The target was a Bet v I/Major latex protein domain-containing protein from Pentapetalae, or possibly one domain of it.

Target sequence: MGAVTFTNEYTCPIPPTRAFKALILNGDNLIPKLMPQAFKSIELIQGDGGVGSIKQVNFAEGGPFKSVKHRVDEVNEEACKYNYTLIEGDVLMDKFEKICYEIELVASPDGGSITKSTTKYYPLGNYVINEEELKQRKISFNQHEIKSTGRRHASREIRKYKNTPTTATRNPTTNP

Starting antibody Fv: VH: QITLKESGPTLVKPTQTLTLTCTVSGFSLTSSRIHWIRQPPGKALEWLGVIFIGGRTAYNAAFMSRLTITKDNSKNQVVLTMNNMDPVDTATYYCARYTRSPIATGYWGQGTLVTVSS VL: DIQMTQSPSSLSASVGDRVTITCKASQDVDNDFAWYQQKPGKAPKLLIYDTSYRATGVPDRFSGSGYGTDFTFTISSLQPEDIATYFCQQHEGGYLTFGQGTKLEIK

Predicted complex (target, then binder):
Amino acid sequence: MGAVTFTNEYTCPIPPTRAFKALILNGDNLIPKLMPQAFKSIELIQGDGGVGSIKQVNFAEGGPFKSVKHRVDEVNEEACKYNYTLIEGDVLMDKFEKICYEIELVASPDGGSITKSTTKYYPLGNYVINEEELKQRKISFNQHEIKSTGRRHASREIRKYKNTPTTATRNPTTNP
Amino acid sequence: QITLKESGPTLVKPTQTLTLTCTVSGFSLTSSRIHWIRQPPGKALEWLGVIFIGGRTAYNAAFMSRLTITKDNSKNQVVLTMNNMDPVDTATYYCARYTRSPIATGYWGQGTLVTVSS
Amino acid sequence: DIQMTQSPSSLSASVGDRVTITCKASQDVDNDFAWYQQKPGKAPKLLIYDTSYRATGVPDRFSGSGYGTDFTFTISSLQPEDIATYFCQQHEGGYLTFGQGTKLEIK
């Protein structure tokens, strides 16, 4: 029963802190607006958005899937880390026990951000994961979200989000 | 309201086949997997098997030669069939809905005691 | 086959005590791990799922931790109603294995 892990990197012209606030912390409203062809809505059905919270993603009509529920497993605003697990939904069917996502945004040399995405597919029963098929299907809504950040329209919407001090006006810092 | 209820014979003779039905309410078998678990008197829980939402099954290797799980989504029923019963198979039999949803916790039926004796 | 070794098999403690029960899996089960409470004549009740998440309505004195092969269940301040048998359970890949149980009694 071996998990299959994929790693991907994506670039975005927006700095990590602003991108994280827009796409991760405020993504429930923003993502369906940016990609209405893929996402109908994202609803918080339990919790306040922090660790242990459950969200339901409703996909747009016409696609192969209707909805998925995920549980928030880590939110670290200072490190720009966000982990979550798909725990229910027709994307899992009889193929997967769960799908885990680990997301980190880091600064890029050109002033934007690099998103590091790790996806872990856990097989259900004796299901044999076809790695090549998974690369083609792009089931992750997070991958859609991140890829859209490079679009001119998406960048404009994301740039509307300002850096807001969380406590005592601290910002994430890098060691010299 | 989510419920599961086990039904079937409470007394079975050795060598006979046991058939138990789990009737569910408050959710759809097209969205939830159903496990069968048993507990011999005074002993630990033993997992028997599961039927997944698409109808695939997985069984405990110790029982898989004697065990069949099927379902009828339209009737909200999951059926356990266990061949060649023996007195050591005397146990309380449970069906259970396992879920990670925050609205639903692990839901178990109340269980049915099946006694195997002549 | 994944084997679960639960310890201790029985435990006696006083009201207000911190109680700890451990389980060791024979293979890495990631965080696919749960803890159940069972009272005599009743079906098991889920307390902790996916290692550390409390099920709905479970008091916060119950907690779980661990990863991979070593898992711990804790009652921070034992209450009289906590007398029960406690079972660990792994669920990697949709297969279940239960521990042998820990019978908890009040002194």

Nothing was measured in the laboratory; all structures and effects on binding were computational predictions.

## Trial 1: H:Ser101

The mutation was arginine in place of H:Ser101 in CDR-H3 (H: and L: mark the binder's heavy and light chains, each numbered sequentially; target residues have no prefix). The serine grazed target Lys69, Ile87 and Glu88. With arginine there, the binder was predicted to grip more loosely than the starting design, which remained the current lead.

The variant could not be placed reliably on the target. A long side chain may have been hard to accommodate, but no contacts were available to confirm this.

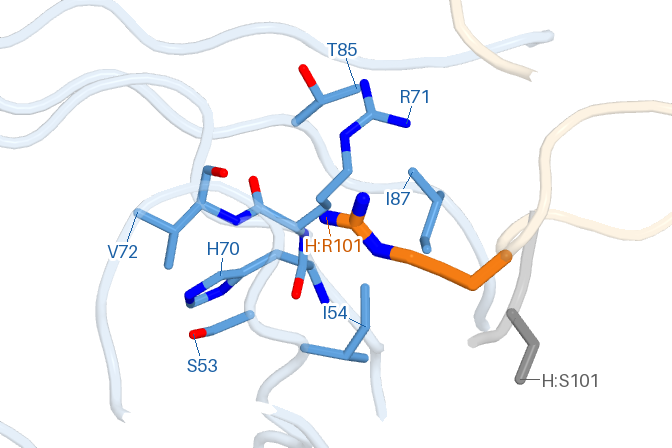
Arginine (orange) in place of H:Ser101 (gray), laid onto the earlier pose, with target residues including Ile54, Arg71 and Ile87 in blue. Each close-up shows one of several predicted models, with close polar atoms joined by dashes; the description keeps to bonds found in a majority of the models.

## Trial 2: H:Thr99

Asparagine was put in place of H:Thr99, a CDR-H3 residue that hydrogen-bonded to target Glu88. This left the Fv a stronger predicted binder, and the variant became the current lead.

The asparagine made no lasting contact with the target, and a hydrogen bond from L:His91 to Glu97 also disappeared. The contacts therefore did not explain the gain.

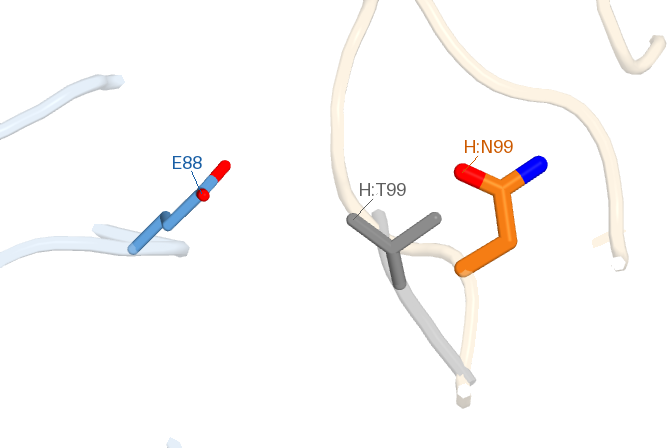
Asparagine in place of H:Thr99, with target Glu88.

## Trial 3: H:Arg56

In CDR-H2, glutamate was tried in place of H:Arg56. The arginine lay against target Asp94 and hydrogen-bonded to Asn126 and the backbone of Asp94 and Leu124. The mutation left the modelled hold far looser than that of the current lead, so arginine stayed.

No dependable binding geometry emerged. Arginine can donate hydrogen bonds to backbone carbonyls, whereas charged glutamate cannot, so the mutation probably removed those bonds while bringing a repelling charge toward Asp94.

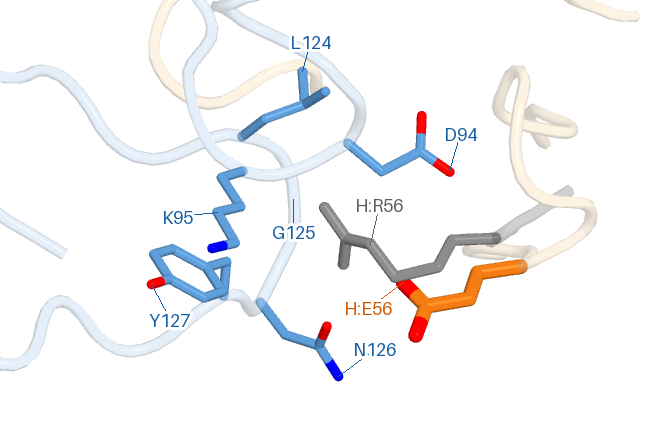
Glutamate in place of H:Arg56, laid onto the earlier pose near target Asp94, Leu124 and Asn126.

## Trial 4: H:Ser101

Arginine in place of H:Ser101 was tested with H:Asn99 now present. In this background the serine only brushed target Glu88. Compared with the current lead, the variant was predicted to bind far worse, and it was set aside.

Its position on the target was again uncertain. Difficulty fitting the larger side chain into this part of CDR-H3 remained a possible, unconfirmed cause.

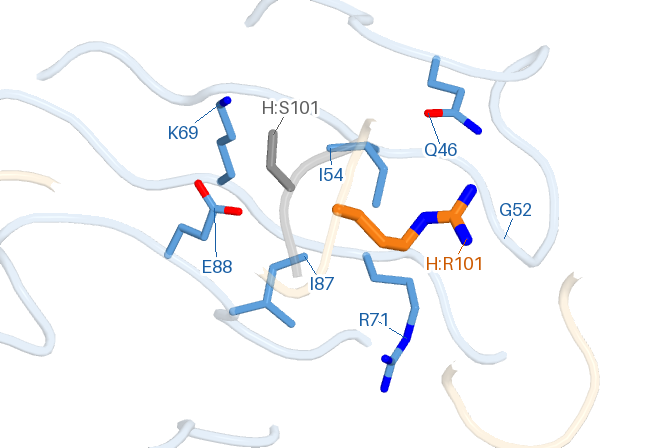
Arginine in place of H:Ser101, with target Gln46, Lys69, Ile87 and Glu88.

## Trial 5: L:Gly93

Phenylalanine was introduced in place of L:Gly93 in CDR-L3, where the glycine's backbone hydrogen-bonded to that of target Gly125. In short, the predicted outcome was much worse, and the current lead kept its glycine.

The model gave no trustworthy arrangement for the complex. A bond between backbones requires two loops to approach closely, and a bulky ring plausibly obstructed that approach or altered the shape of the binder's loop.

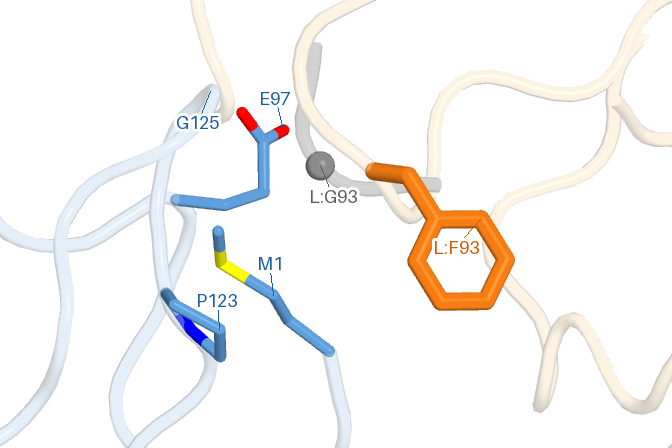
Phenylalanine in place of L:Gly93, laid onto the earlier pose near target Met1, Pro123 and Gly125.

## Trial 6: L:Gly94

This trial put isoleucine in place of the neighbouring L:Gly94, which made glancing contact with target Glu97 and Leu124. The prediction: a far worse binder than the current lead. The mutation was dropped.

New contacts could not be assigned with confidence. Glycine allows backbone angles that a β-branched residue resists, so this position may have shaped CDR-L3 despite touching little itself.

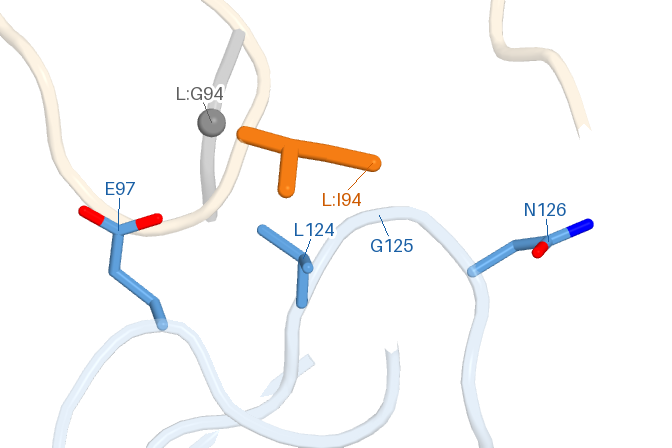
Isoleucine in place of L:Gly94, laid onto the earlier pose near target Glu97, Leu124 and Gly125.

## Trial 7: H:Ile103

Arginine was put in place of H:Ile103, a CDR-H3 residue that scarcely reached target Gln46. Once this mutation was made, the binder was expected to grip more tightly than the current lead, and it was carried forward.

The arginine rested on Ile87 and formed a salt bridge with Glu97. Nearby, H:Tyr98 gained a hydrogen bond to Glu97, while H:Arg100 gained packing against Leu92 and a bond to the Met93 backbone. These additions apparently outweighed both the new charge's closeness to the positive Arg71 and Lys98 and the loss of a hydrogen bond from L:Tyr53 to Asp73.

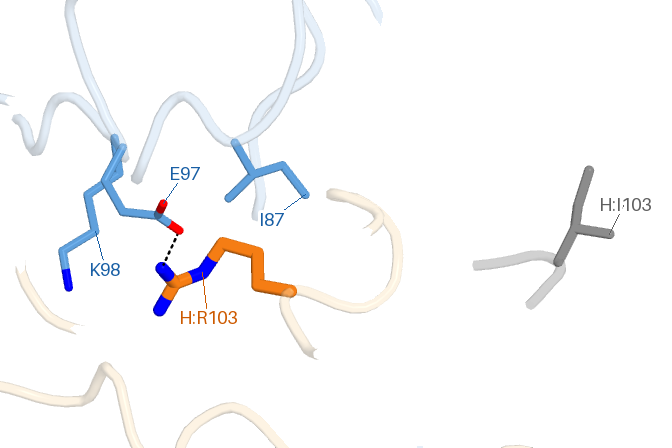
Arginine in place of H:Ile103, with the old binder laid onto the new pose beside target Ile87, Glu97 and Lys98.

## Trial 8: H:Ser101

With H:Arg103 in the loop, arginine was again tried in place of H:Ser101, which still touched target Glu88 only lightly. The mutation left the Fv a much weaker predicted binder than the current lead and was not kept.

There was no reliable bound structure to explain the loss. The new H:Arg103 could not be the whole cause, because the same mutation had also fared badly without it.

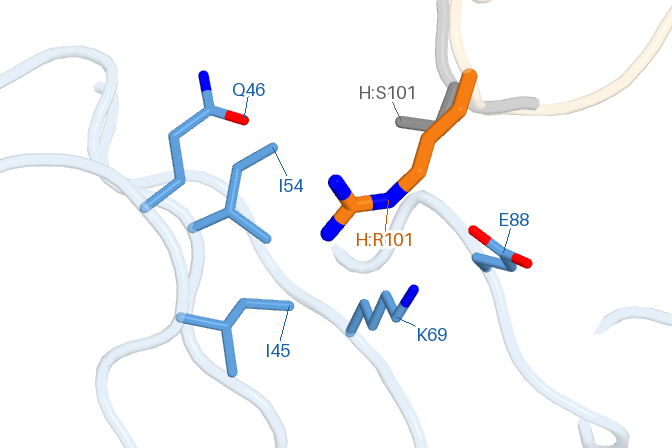
Arginine in place of H:Ser101, laid onto the earlier pose near target Gln46, Ile54, Lys69 and Glu88.

## Trial 9: L:Tyr53

In CDR-L2, valine was tested in place of L:Tyr53, which lay against the target strand residues Gly52 and Arg71. This left the computed hold much looser than that of the current lead, and tyrosine was retained.

Valine managed only a faint contact with Gln46, probably being too short to cover the same surface. Elsewhere, H:Arg100 lost its bond to the Met93 backbone, L:Asp30 its packing against Tyr122, and L:Asn31 its bond to Lys98. These wider losses suggested that the ring helped seat the whole Fv.

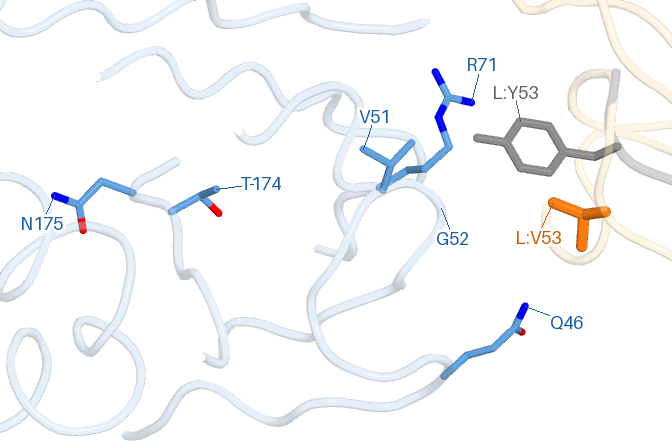
Valine in place of L:Tyr53, with target Gln46, Gly52 and Arg71.

## Trial 10: L:Thr51

Alanine was put in place of L:Thr51, a CDR-L2 residue with no persistent target contact. Relative to the current lead, the variant was predicted to bind worse, and it was not adopted.

Alanine did not engage the target either, so the contacts offered no explanation. Any effect was presumably indirect.

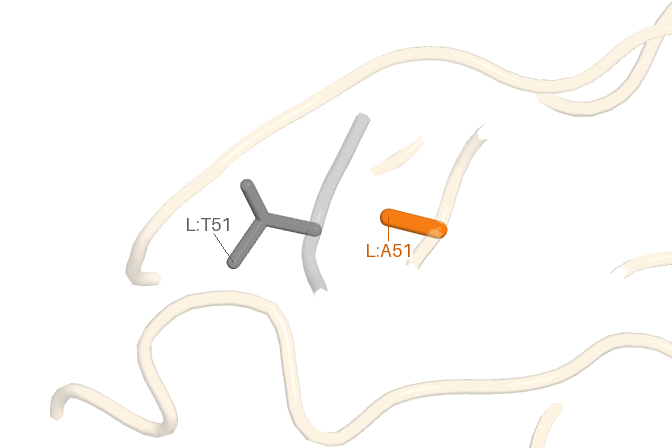
Alanine in place of L:Thr51, with no target residue close enough to be drawn.

## Trial 11: H:Arg100 and L:Arg54

Two mutations came together: methionine in place of H:Arg100 in CDR-H3 and tyrosine in place of L:Arg54 in CDR-L2. H:Arg100 hydrogen-bonded to the backbone of target Ile87, Met93, Phe96 and Glu97 and nestled against Ile87, Glu88, Leu92 and Glu97. L:Arg54 had no stable contact. Put briefly, predicted binding was far worse, and the current lead stood.

The variant had no well-defined placement. Methionine lacks arginine's hydrogen-bond donors, which made loss of the backbone bonds a likely cause, although neither mutation was tested alone.

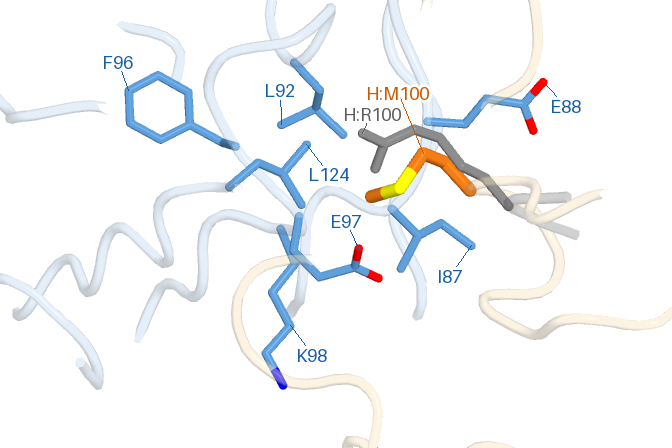
Methionine in place of H:Arg100, laid onto the earlier pose near target Ile87, Glu88, Leu92, Phe96 and Glu97.

## Trial 12: L:Thr51 and L:Glu92

Alanine in place of L:Thr51 was paired with leucine in place of L:Glu92 in CDR-L3. The threonine had no regular partner on the target, and the glutamate skimmed Met1, Gly2 and Tyr122. The computed result: a better binder. Both mutations entered the current lead.

Alanine still made no sustained contact, whereas leucine settled against Tyr122, a suitable aromatic partner for a nonpolar side chain. Because alanine alone had been unfavorable in the same background, the gain probably came from leucine, by itself or through the combination.

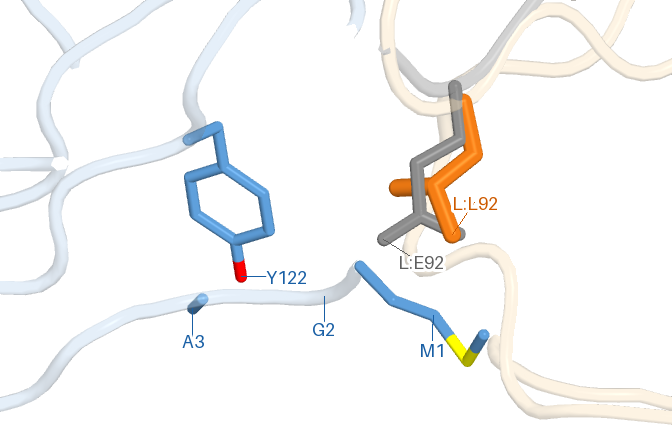
Leucine in place of L:Glu92, with target Met1, Gly2, Ala3 and Tyr122.

## Trial 13: H:Tyr98 and L:Tyr95

This trial combined lysine in place of H:Tyr98 in CDR-H3 with histidine in place of L:Tyr95 in CDR-L3. The former tyrosine pressed against target Glu97 and hydrogen-bonded to it, while the latter covered Gly125. With both mutations made, the binder was predicted to grip far more loosely than the current lead, and neither was kept.

The bound arrangement was too uncertain to interpret. Flexible lysine and the smaller histidine may have reproduced the tyrosines' packing poorly, but their effects could not be separated.

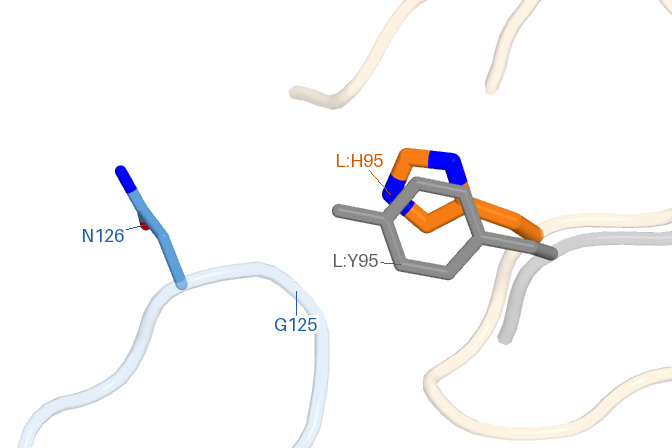
Histidine in place of L:Tyr95, with target Gly125 and Asn126.

## Trial 14: H:Ser101

Arginine was put in place of H:Ser101 in the background that now included L:Ala51 and L:Leu92. The serine remained in marginal contact with target Glu88. The mutation left the Fv about as good a predicted binder as the current lead, which kept its serine.

Here arginine formed a salt bridge with Glu88, hydrogen-bonded to Gln46 and leaned on Ile87 and Glu88, but it also approached the positive Lys69. Repulsion and the cost of fitting a long side chain may have cancelled the gains. Its penalty thus seemed to depend on the background, and in none did it bring a benefit.

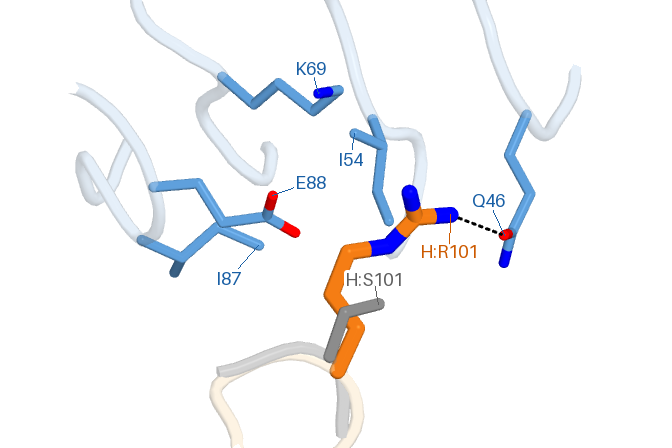
Arginine in place of H:Ser101, with target Gln46, Ile54, Lys69, Ile87 and Glu88.

## Trial 15: L:Asp30

In CDR-L1, serine was tried in place of L:Asp30. The aspartate formed a salt bridge with target Lys98 and both touched and hydrogen-bonded to Tyr122. The mutation left the modelled hold tighter than that of the current lead, and it was kept.

Serine hydrogen-bonded to Lys98 and stayed against Tyr122, though without the bond to it. Since L:Asp32 also paired with Lys98, a small neutral residue may have served here at a lower cost in shedding water.

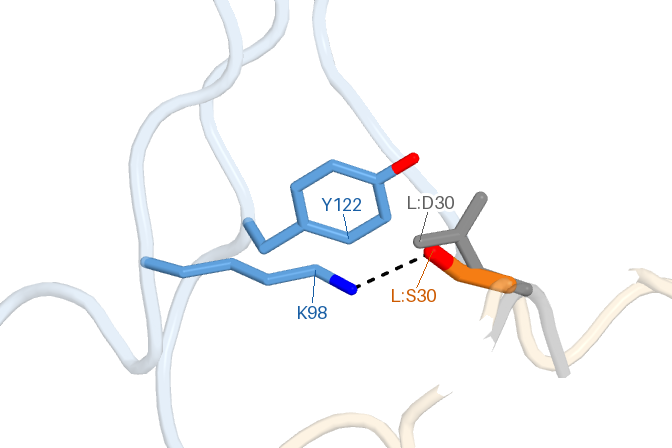
Serine in place of L:Asp30, with target Lys98 and Tyr122.

## The best design and what the target favored

The best design of the series came from trial 15: VH: QITLKESGPTLVKPTQTLTLTCTVSGFSLTSSRIHWIRQPPGKALEWLGVIFIGGRTAYNAAFMSRLTITKDNSKNQVVLTMNNMDPVDTATYYCARYNRSPRATGYWGQGTLVTVSS VL: DIQMTQSPSSLSASVGDRVTITCKASQDVSNDFAWYQQKPGKAPKLLIYDASYRATGVPDRFSGSGYGTDFTFTISSLQPEDIATYFCQQHLGGYLTFGQGTKLEIK

It differed from the start by H:Asn99, H:Arg103, L:Ser30, L:Ala51 and L:Leu92. It was predicted to bind far better than the starting design, and its interface was modelled with confidence.

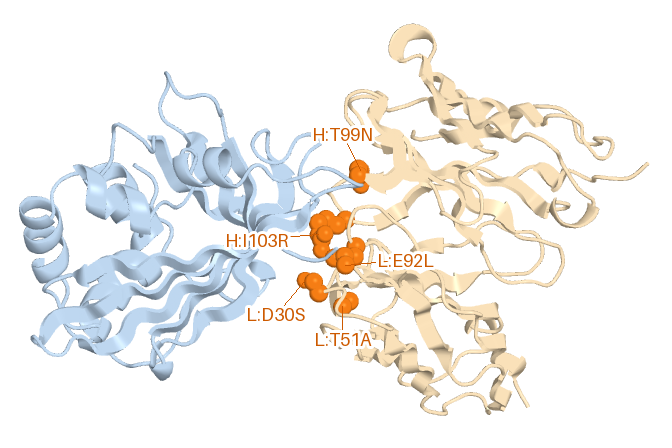
The whole final complex, with the target in pale blue, the binder in pale orange and the side chains that differ from the start as orange spheres.

The predictions favored heavy-chain hydrogen-bond donors around the target's acidic residues and exposed backbone. H:Arg33 and H:Arg103 formed salt bridges with Glu97, H:Tyr98 hydrogen-bonded to it, and H:Arg56 and H:Arg100 held the backbone. The target's basic residues suited acidic or polar light-chain partners: L:Asp50 for Arg71, and L:Asp32 with the neutral L:Ser30 and L:Asn31 for Lys98.

Aromatic or nonpolar side chains supplied the surrounding packing, with L:Tyr53 on Gly52 and Arg71, H:Phe52 and L:Tyr95 at the Gly125 loop, and L:Leu92 on Tyr122. Asparagine was preferred to threonine at H:99 for reasons the contacts did not reveal.

The predictions argued against reversing the charge of H:Arg56, shortening L:Tyr53 to valine, or putting bulky residues in place of L:Gly93 or L:Gly94. They also disfavored the paired mutations that removed H:Arg100, or H:Tyr98 together with L:Tyr95. At H:101 they favored keeping the small serine, since arginine was at best neutral even when it made new contacts.